# A nanobody against the helical face of RmoA

A tryptophan near the C terminus of the bacterial protein RmoA marks this site, which it shares with acidic, basic and small residues on several helices.

Target sequence: MAETVYQARRRFYLLRFRRSRNPDTLEKMYESMRDRGQVPPEDTAAFEAAADHRRAELASGRIWDKIPPHVWQYVK

Starting nanobody: QLQLVESGGGLVQAGGSLRLSCTASGSIWSMGWFRQGPGKEREFVAVILLGSGLTYYVDSVKGRFTISRDNAKNTLYLQMNSLKSEDTAVYYCAAISRSSSTYMYWGKGTRVTVSS

The predicted pose of the binder on its target:
Amino acid sequence: MAETVYQARRRFYLLRFRRSRNPDTLEKMYESMRDRGQVPPEDTAAFEAAADHRRAELASGRIWDKIPPHVWQYVK
Amino acid sequence: QLQLVESGGGLVQAGGSLRLSCTASGSIWSMGWFRQGPGKEREFVAVILLGSGLTYYVDSVKGRFTISRDNAKNTLYLQMNSLKSEDTAVYYCAAISRSSSTYMYWGKGTRVTVSS
């Protein structure tokens, strides 16, 4: 996977996850997409990275382009 | 700053086996293998999620390749069995760090040639 394809797929998943407003809704959306085969295997890294990014956003109450290192302490 | 070093490539007869290794120099969130055959685009082979341990493979290698890791050594393995000429490629280790997950980090690759 080229770097630009990864970044595009990561952004695609992140924008979908940004529809979630709380951690419970995020995790249900994540599990639903994973379990219903909506994520091709080649997108796994992008999908997981996007979910993790949104976890950090919800934990900090902010939207970030890049998660600051200290924010990760709030993500389980 | 994430550096990946692959090893284990070589020449092997069809039906044979090889094990590829990739050692990472930093904190890893997920790792995987990609390959680029002659005249082809780089394609996904396998990934392991370091938190859950779940693995995923491209259909053409299922049952023949096994991805695994050794957390203590920060090392990813790809065990390749029942090799076919179509598996001939440069194999790349790829990884994502949590702190810079917008970027996928790549090794320099290790060449695998399967002769028939």

All structures and binding effects here come from computation and still await an experimental test. Numbering runs sequentially along each chain, without an antibody scheme. Each step alters the reference, meaning the best nanobody so far.

## The framework edge and CDR3

Step 1, Y56W, is predicted to bind worse. Binder Y56 rests against target T44, and with tryptophan there the nanobody has no reliable placement. The larger ring may be hard to accommodate.

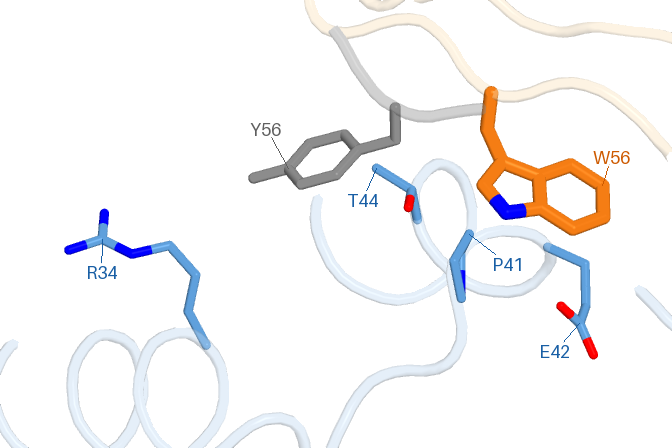
Y56W near target P41 and T44, with the old side chain gray, the new one orange and target residues blue. These views use one predicted model apiece and draw its polar contacts as dashes; the text counts only contacts that most of the models share.

Step 2, L49K+R98V, ranks lower. Binder L49 lies against target T44 and E48, while R98, in the binder's CDR3 loop, forms a salt bridge with target D52 and leans on W72. The variant's pose is uncertain. Valine cannot make that salt bridge, but the new lysine could share the blame.

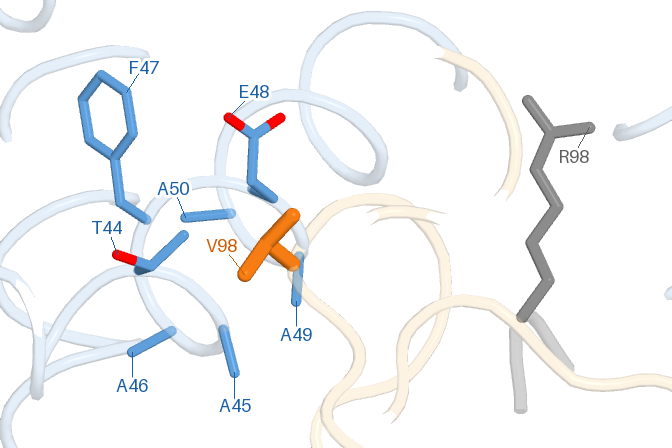
R98V overlaid on the reference pose, with target T44, E48 and A49.

With Y56F+S101I in step 3, predicted affinity decreases sharply. Binder S101 hydrogen-bonds through backbone to target Y6 and R10, with a further bond to R10. Both substitutions remove a hydroxyl, and isoleucine adds branched bulk at a polar spot. No dependable pose emerges, and their effects cannot be separated.

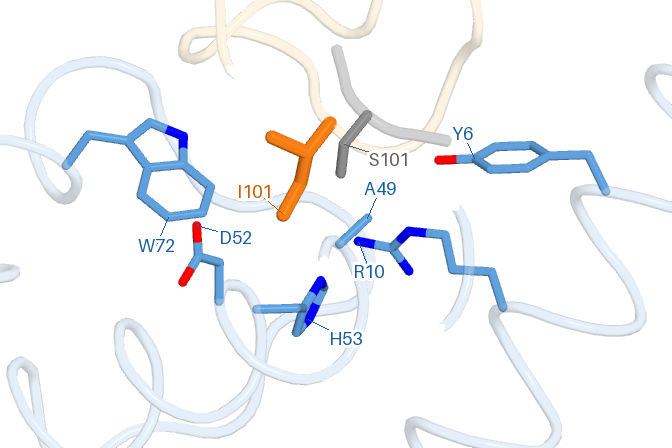
S101I among target Y6, R10, D52 and W72.

Step 4, R98V+Y103V, ranks far lower. The arginine that pairs with target D52 is again missing, and the binding geometry is unresolved. Binder Y103 only grazes target Y6 and Q7, so any cost of replacing it might come through the shape of the loop.

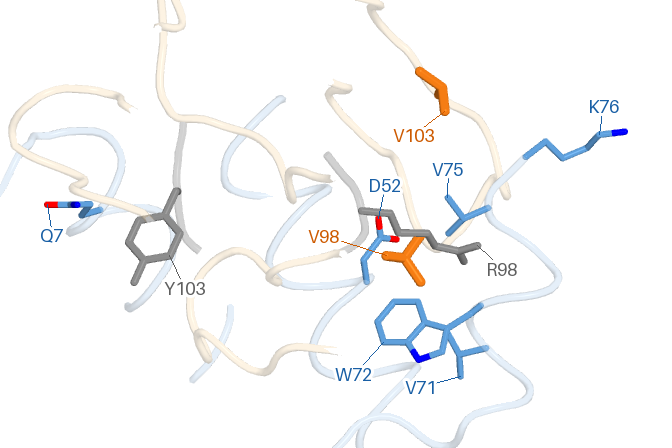
R98V+Y103V with target Q7, D52 and W72.

In step 5, R98H alone is predicted to diminish binding greatly. The complex has no well-defined pose, and this time position 98 is isolated. Histidine is shorter than arginine and mostly neutral, so it probably cannot both pair with target D52 and lie against W72.

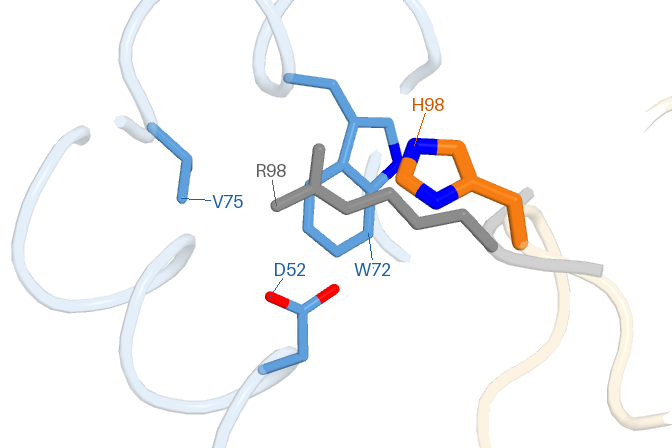
R98H overlaid on the reference pose, beside target D52, W72 and V75.

## The three loops, from target R34 to D52

Step 6, W29F+L54R, is predicted to bind far better and becomes the reference. Binder F29 covers target E48, A49 and D52, as the tryptophan does. Binder L54 has no stable contact, whereas R54 lies against target R34. Their like charges look unfavorable, but flat guanidinium groups can stack. Either that contact or a better fit of the smaller ring could explain the gain.

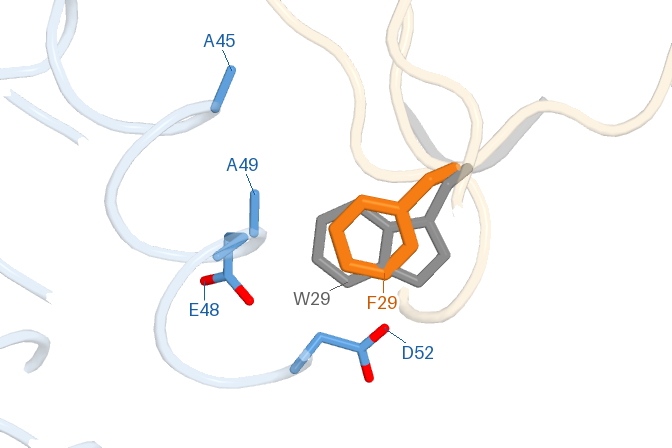
W29F against target A45, E48, A49 and D52.

R98Q, in step 7, ranks far lower. Glutamine offers length and hydrogen bonding but no charge for target D52, and no convincing pose is found. Together with the histidine result, this suggests that polarity alone is insufficient here.

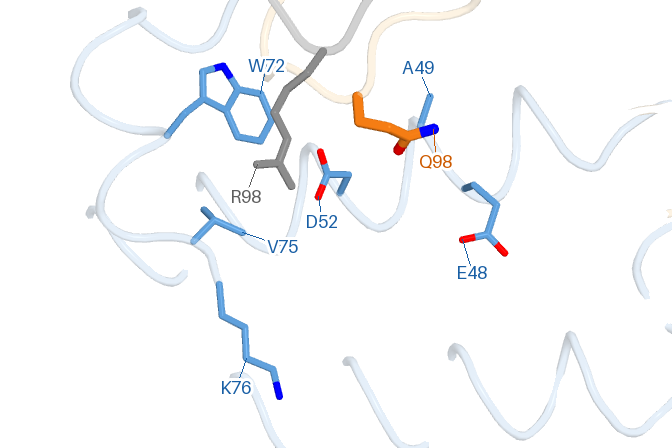
R98Q overlaid on the reference pose, with target D52 and W72.

Step 8 makes R54W, and predicted binding is strongly reduced. Tryptophan still contacts target R34 and removes the like-charge pairing, so the contacts do not explain the loss. Arginine may suit the nearby acidic surface better.

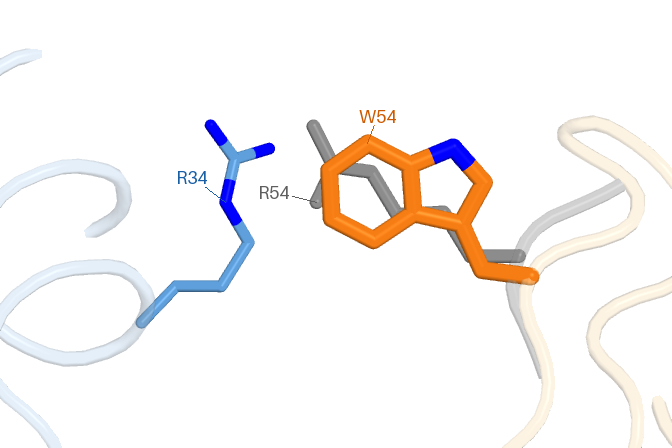
R54W beside target R34.

Step 9, R54K+S101G, is predicted to bind much worse. Binder K54 keeps the charge but has no lasting partner. G101 loses the serine's bonds to target Y6 and R10 and only brushes K66, while binder T102 trades its backbone bond to target Q7 for packing against R10. Glycine may loosen the loop, though either substitution could be responsible.

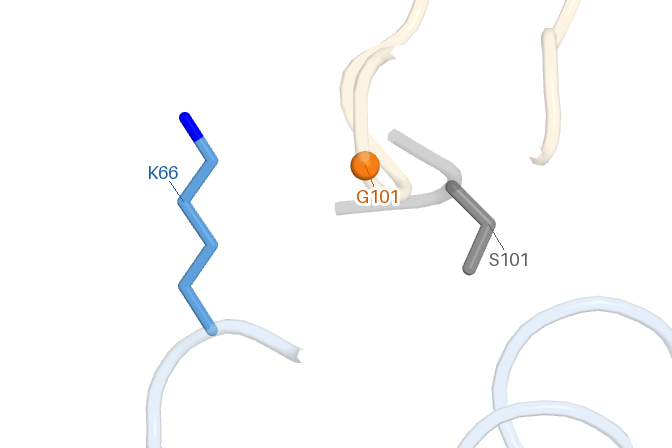
S101G near target K66, with the reference binder overlaid on the new pose.

With Y56N in step 10, predicted affinity increases, and the substitution is carried forward. Where tyrosine simply rests on target T44, asparagine hydrogen-bonds to it and packs against P41. Binder R54 also gains a salt bridge to target E48. A compact polar residue seems to suit the threonine and may leave R54 room to settle, consistent with the lower rank of bulky Y56W.

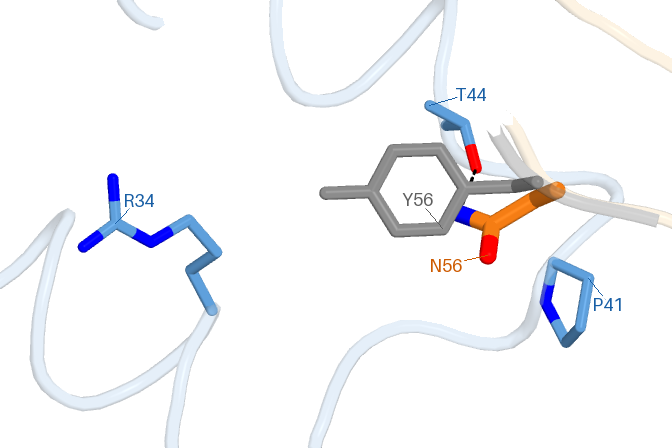
Y56N with target R34, P41 and T44.

## Around target Y6, R10 and A49

Step 11, F29N+T102K, ranks far lower. Binder N29 gives up the ring's contacts with target E48, A49 and D52. Binder K102 merely skims target Y6 and Q7, where threonine has a backbone bond to Q7 and packs against R10. The pose shifts, plausibly because two loops lose their footing at once.

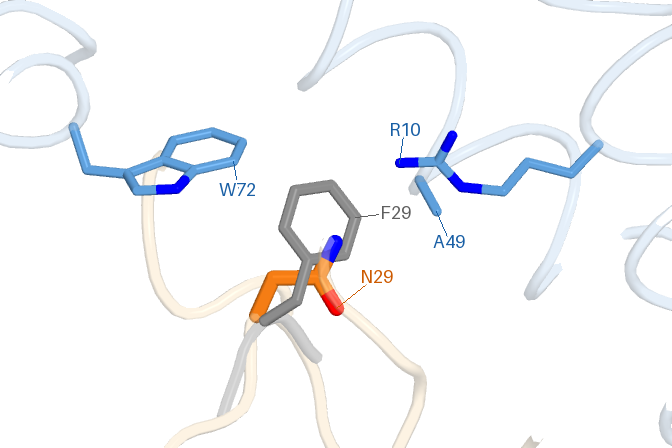
F29N with target R10, A49 and W72, the reference binder overlaid on the new pose.

In step 12, I96K is predicted to diminish binding severely. Binder I96 sits against the ring of target Y6. With lysine the nanobody docks differently, and K96 hydrogen-bonds to the backbone of target K76. The original packing probably cannot accommodate a charge.

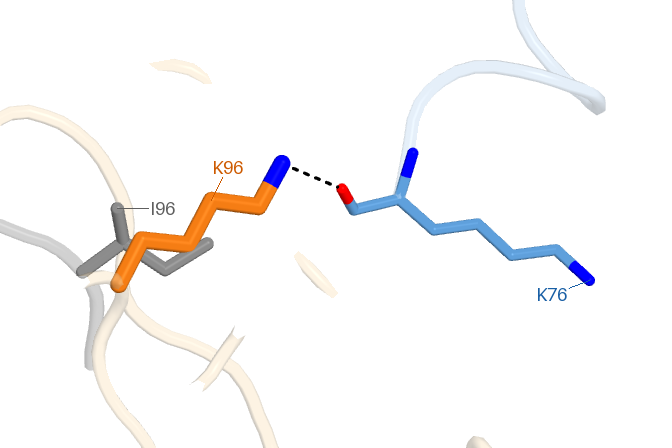
I96K and target K76, with the reference binder overlaid on the new pose.

Step 13 introduces S101F+M104R, and predicted binding is reduced. Binder F101 keeps the backbone bond to target Y6 and contacts R10, A49 and W72, but loses the hydrogen bonds to R10. Binder R104 lacks methionine's contact with target Y6. Elsewhere, binder Y103 gains a backbone bond to target E3, while binder F29 and R98 stop packing against target D52 and W72, respectively. The new contacts apparently fail to repay these combined losses.

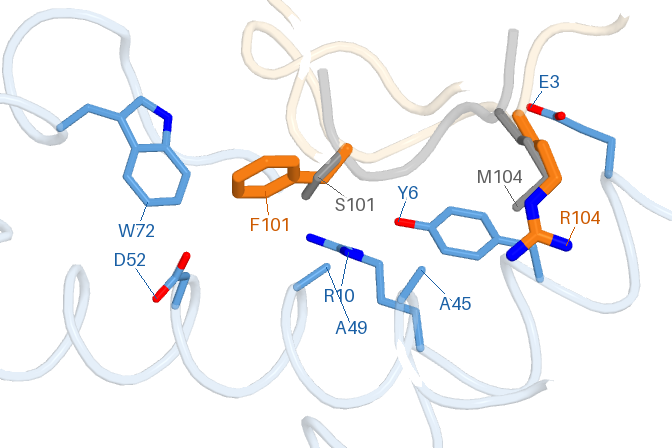
S101F+M104R among target E3, Y6, R10, A49 and W72.

## The T44 patch and the loop flanks

Step 14, L49V, leaves predicted binding essentially unchanged, and the reference keeps leucine. The shorter valine still meets target E48 but no longer reaches T44, suggesting that this particular contact with the threonine contributes little.

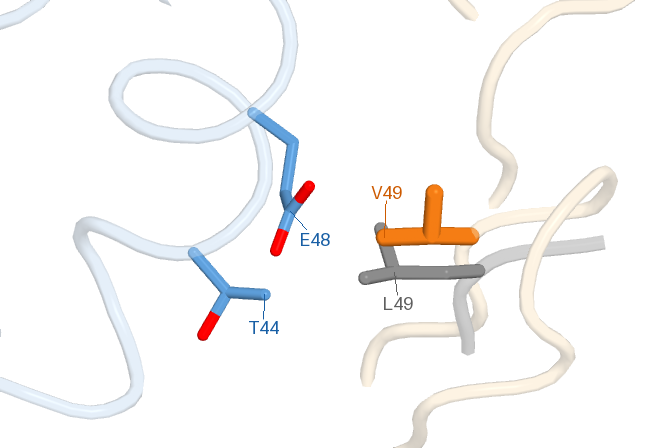
L49V beside target T44 and E48.

For S30P+S101M, step 15, predicted affinity decreases steeply. Binder S30 makes only glancing contact with target A45, but proline could distort CDR1. Methionine removes the binder's S101 hydroxyl next to target R10. Without a trustworthy pose, neither explanation can be preferred.

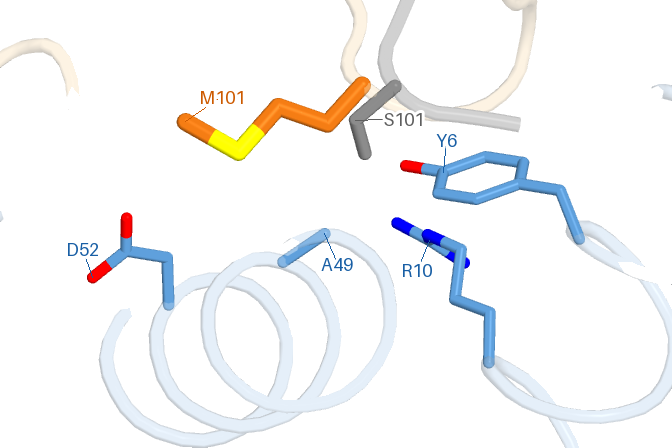
S101M with target Y6, R10, A49 and D52.

Step 16, I28P+S99Q, ranks higher and becomes the reference. Binder position 28 has no persistent contact before or after. Binder S99 lightly brushes target K66 and W72, and Q99 brushes only K66. The new contacts lie elsewhere, with binder F34 and W106 both meeting target A2. An indirect change in loop shape or seating is plausible, but cannot be assigned to either substitution.

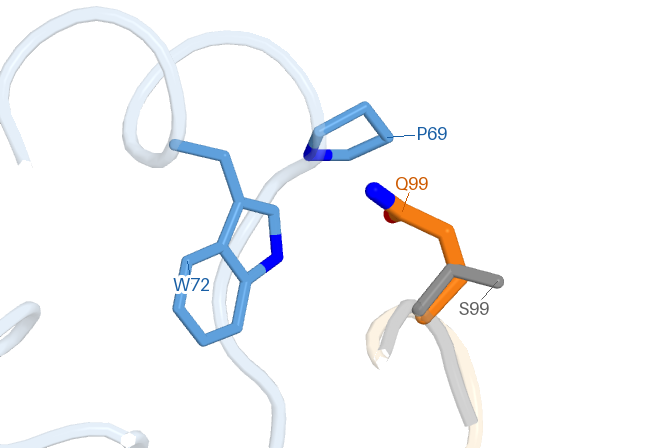
S99Q near target P69 and W72.

## The whole interface

The best design carries I28P+W29F+L54R+Y56N+S99Q. It is predicted to bind far better than the start, and its interface is modelled with confidence.

Final nanobody: QLQLVESGGGLVQAGGSLRLSCTASGSPFSMGWFRQGPGKEREFVAVILLGSGRTNYVDSVKGRFTISRDNAKNTLYLQMNSLKSEDTAVYYCAAISRQSSTYMYWGKGTRVTVSS

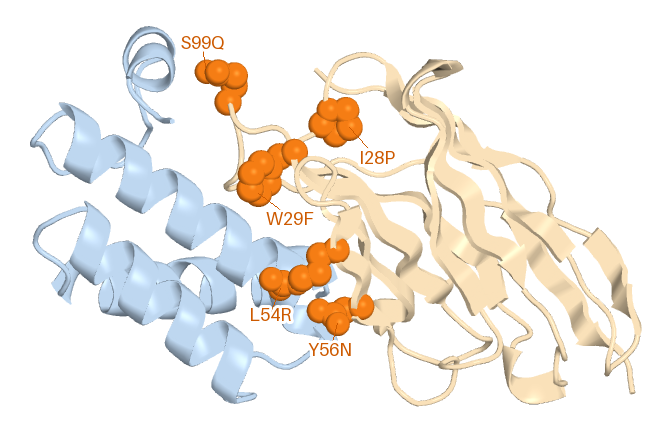
The final complex, with the target pale blue, the binder pale orange and side chains that differ from the start as orange spheres.

The predictions favor arginine at two binder positions: 98, to pair with target D52 and lie against W72, and 54, to pair with target E48, contact R34 and hydrogen-bond to Y30. They also favor an aromatic ring, here phenylalanine, at binder 29 over target E48, A49 and D52.

Small polar residues suit the hydrogen-bonding sites, with binder N56 facing target T44, and binder S101 and T102 facing target Y6, Q7 and R10. The evidence for positions 29, 101 and 102 comes only from paired substitutions. Nonpolar packing completes the surface: binder I96 and M104 on target Y6, binder F34 and W106 on target A2, and binder F44, V47 and leucine or valine at 49 along target P41 to E48.

The predictions argue against replacing either arginine, placing lysine at binder 96 or putting tryptophan at 56. More tentatively, they disfavor giving up the ring at 29 or the serine at 101.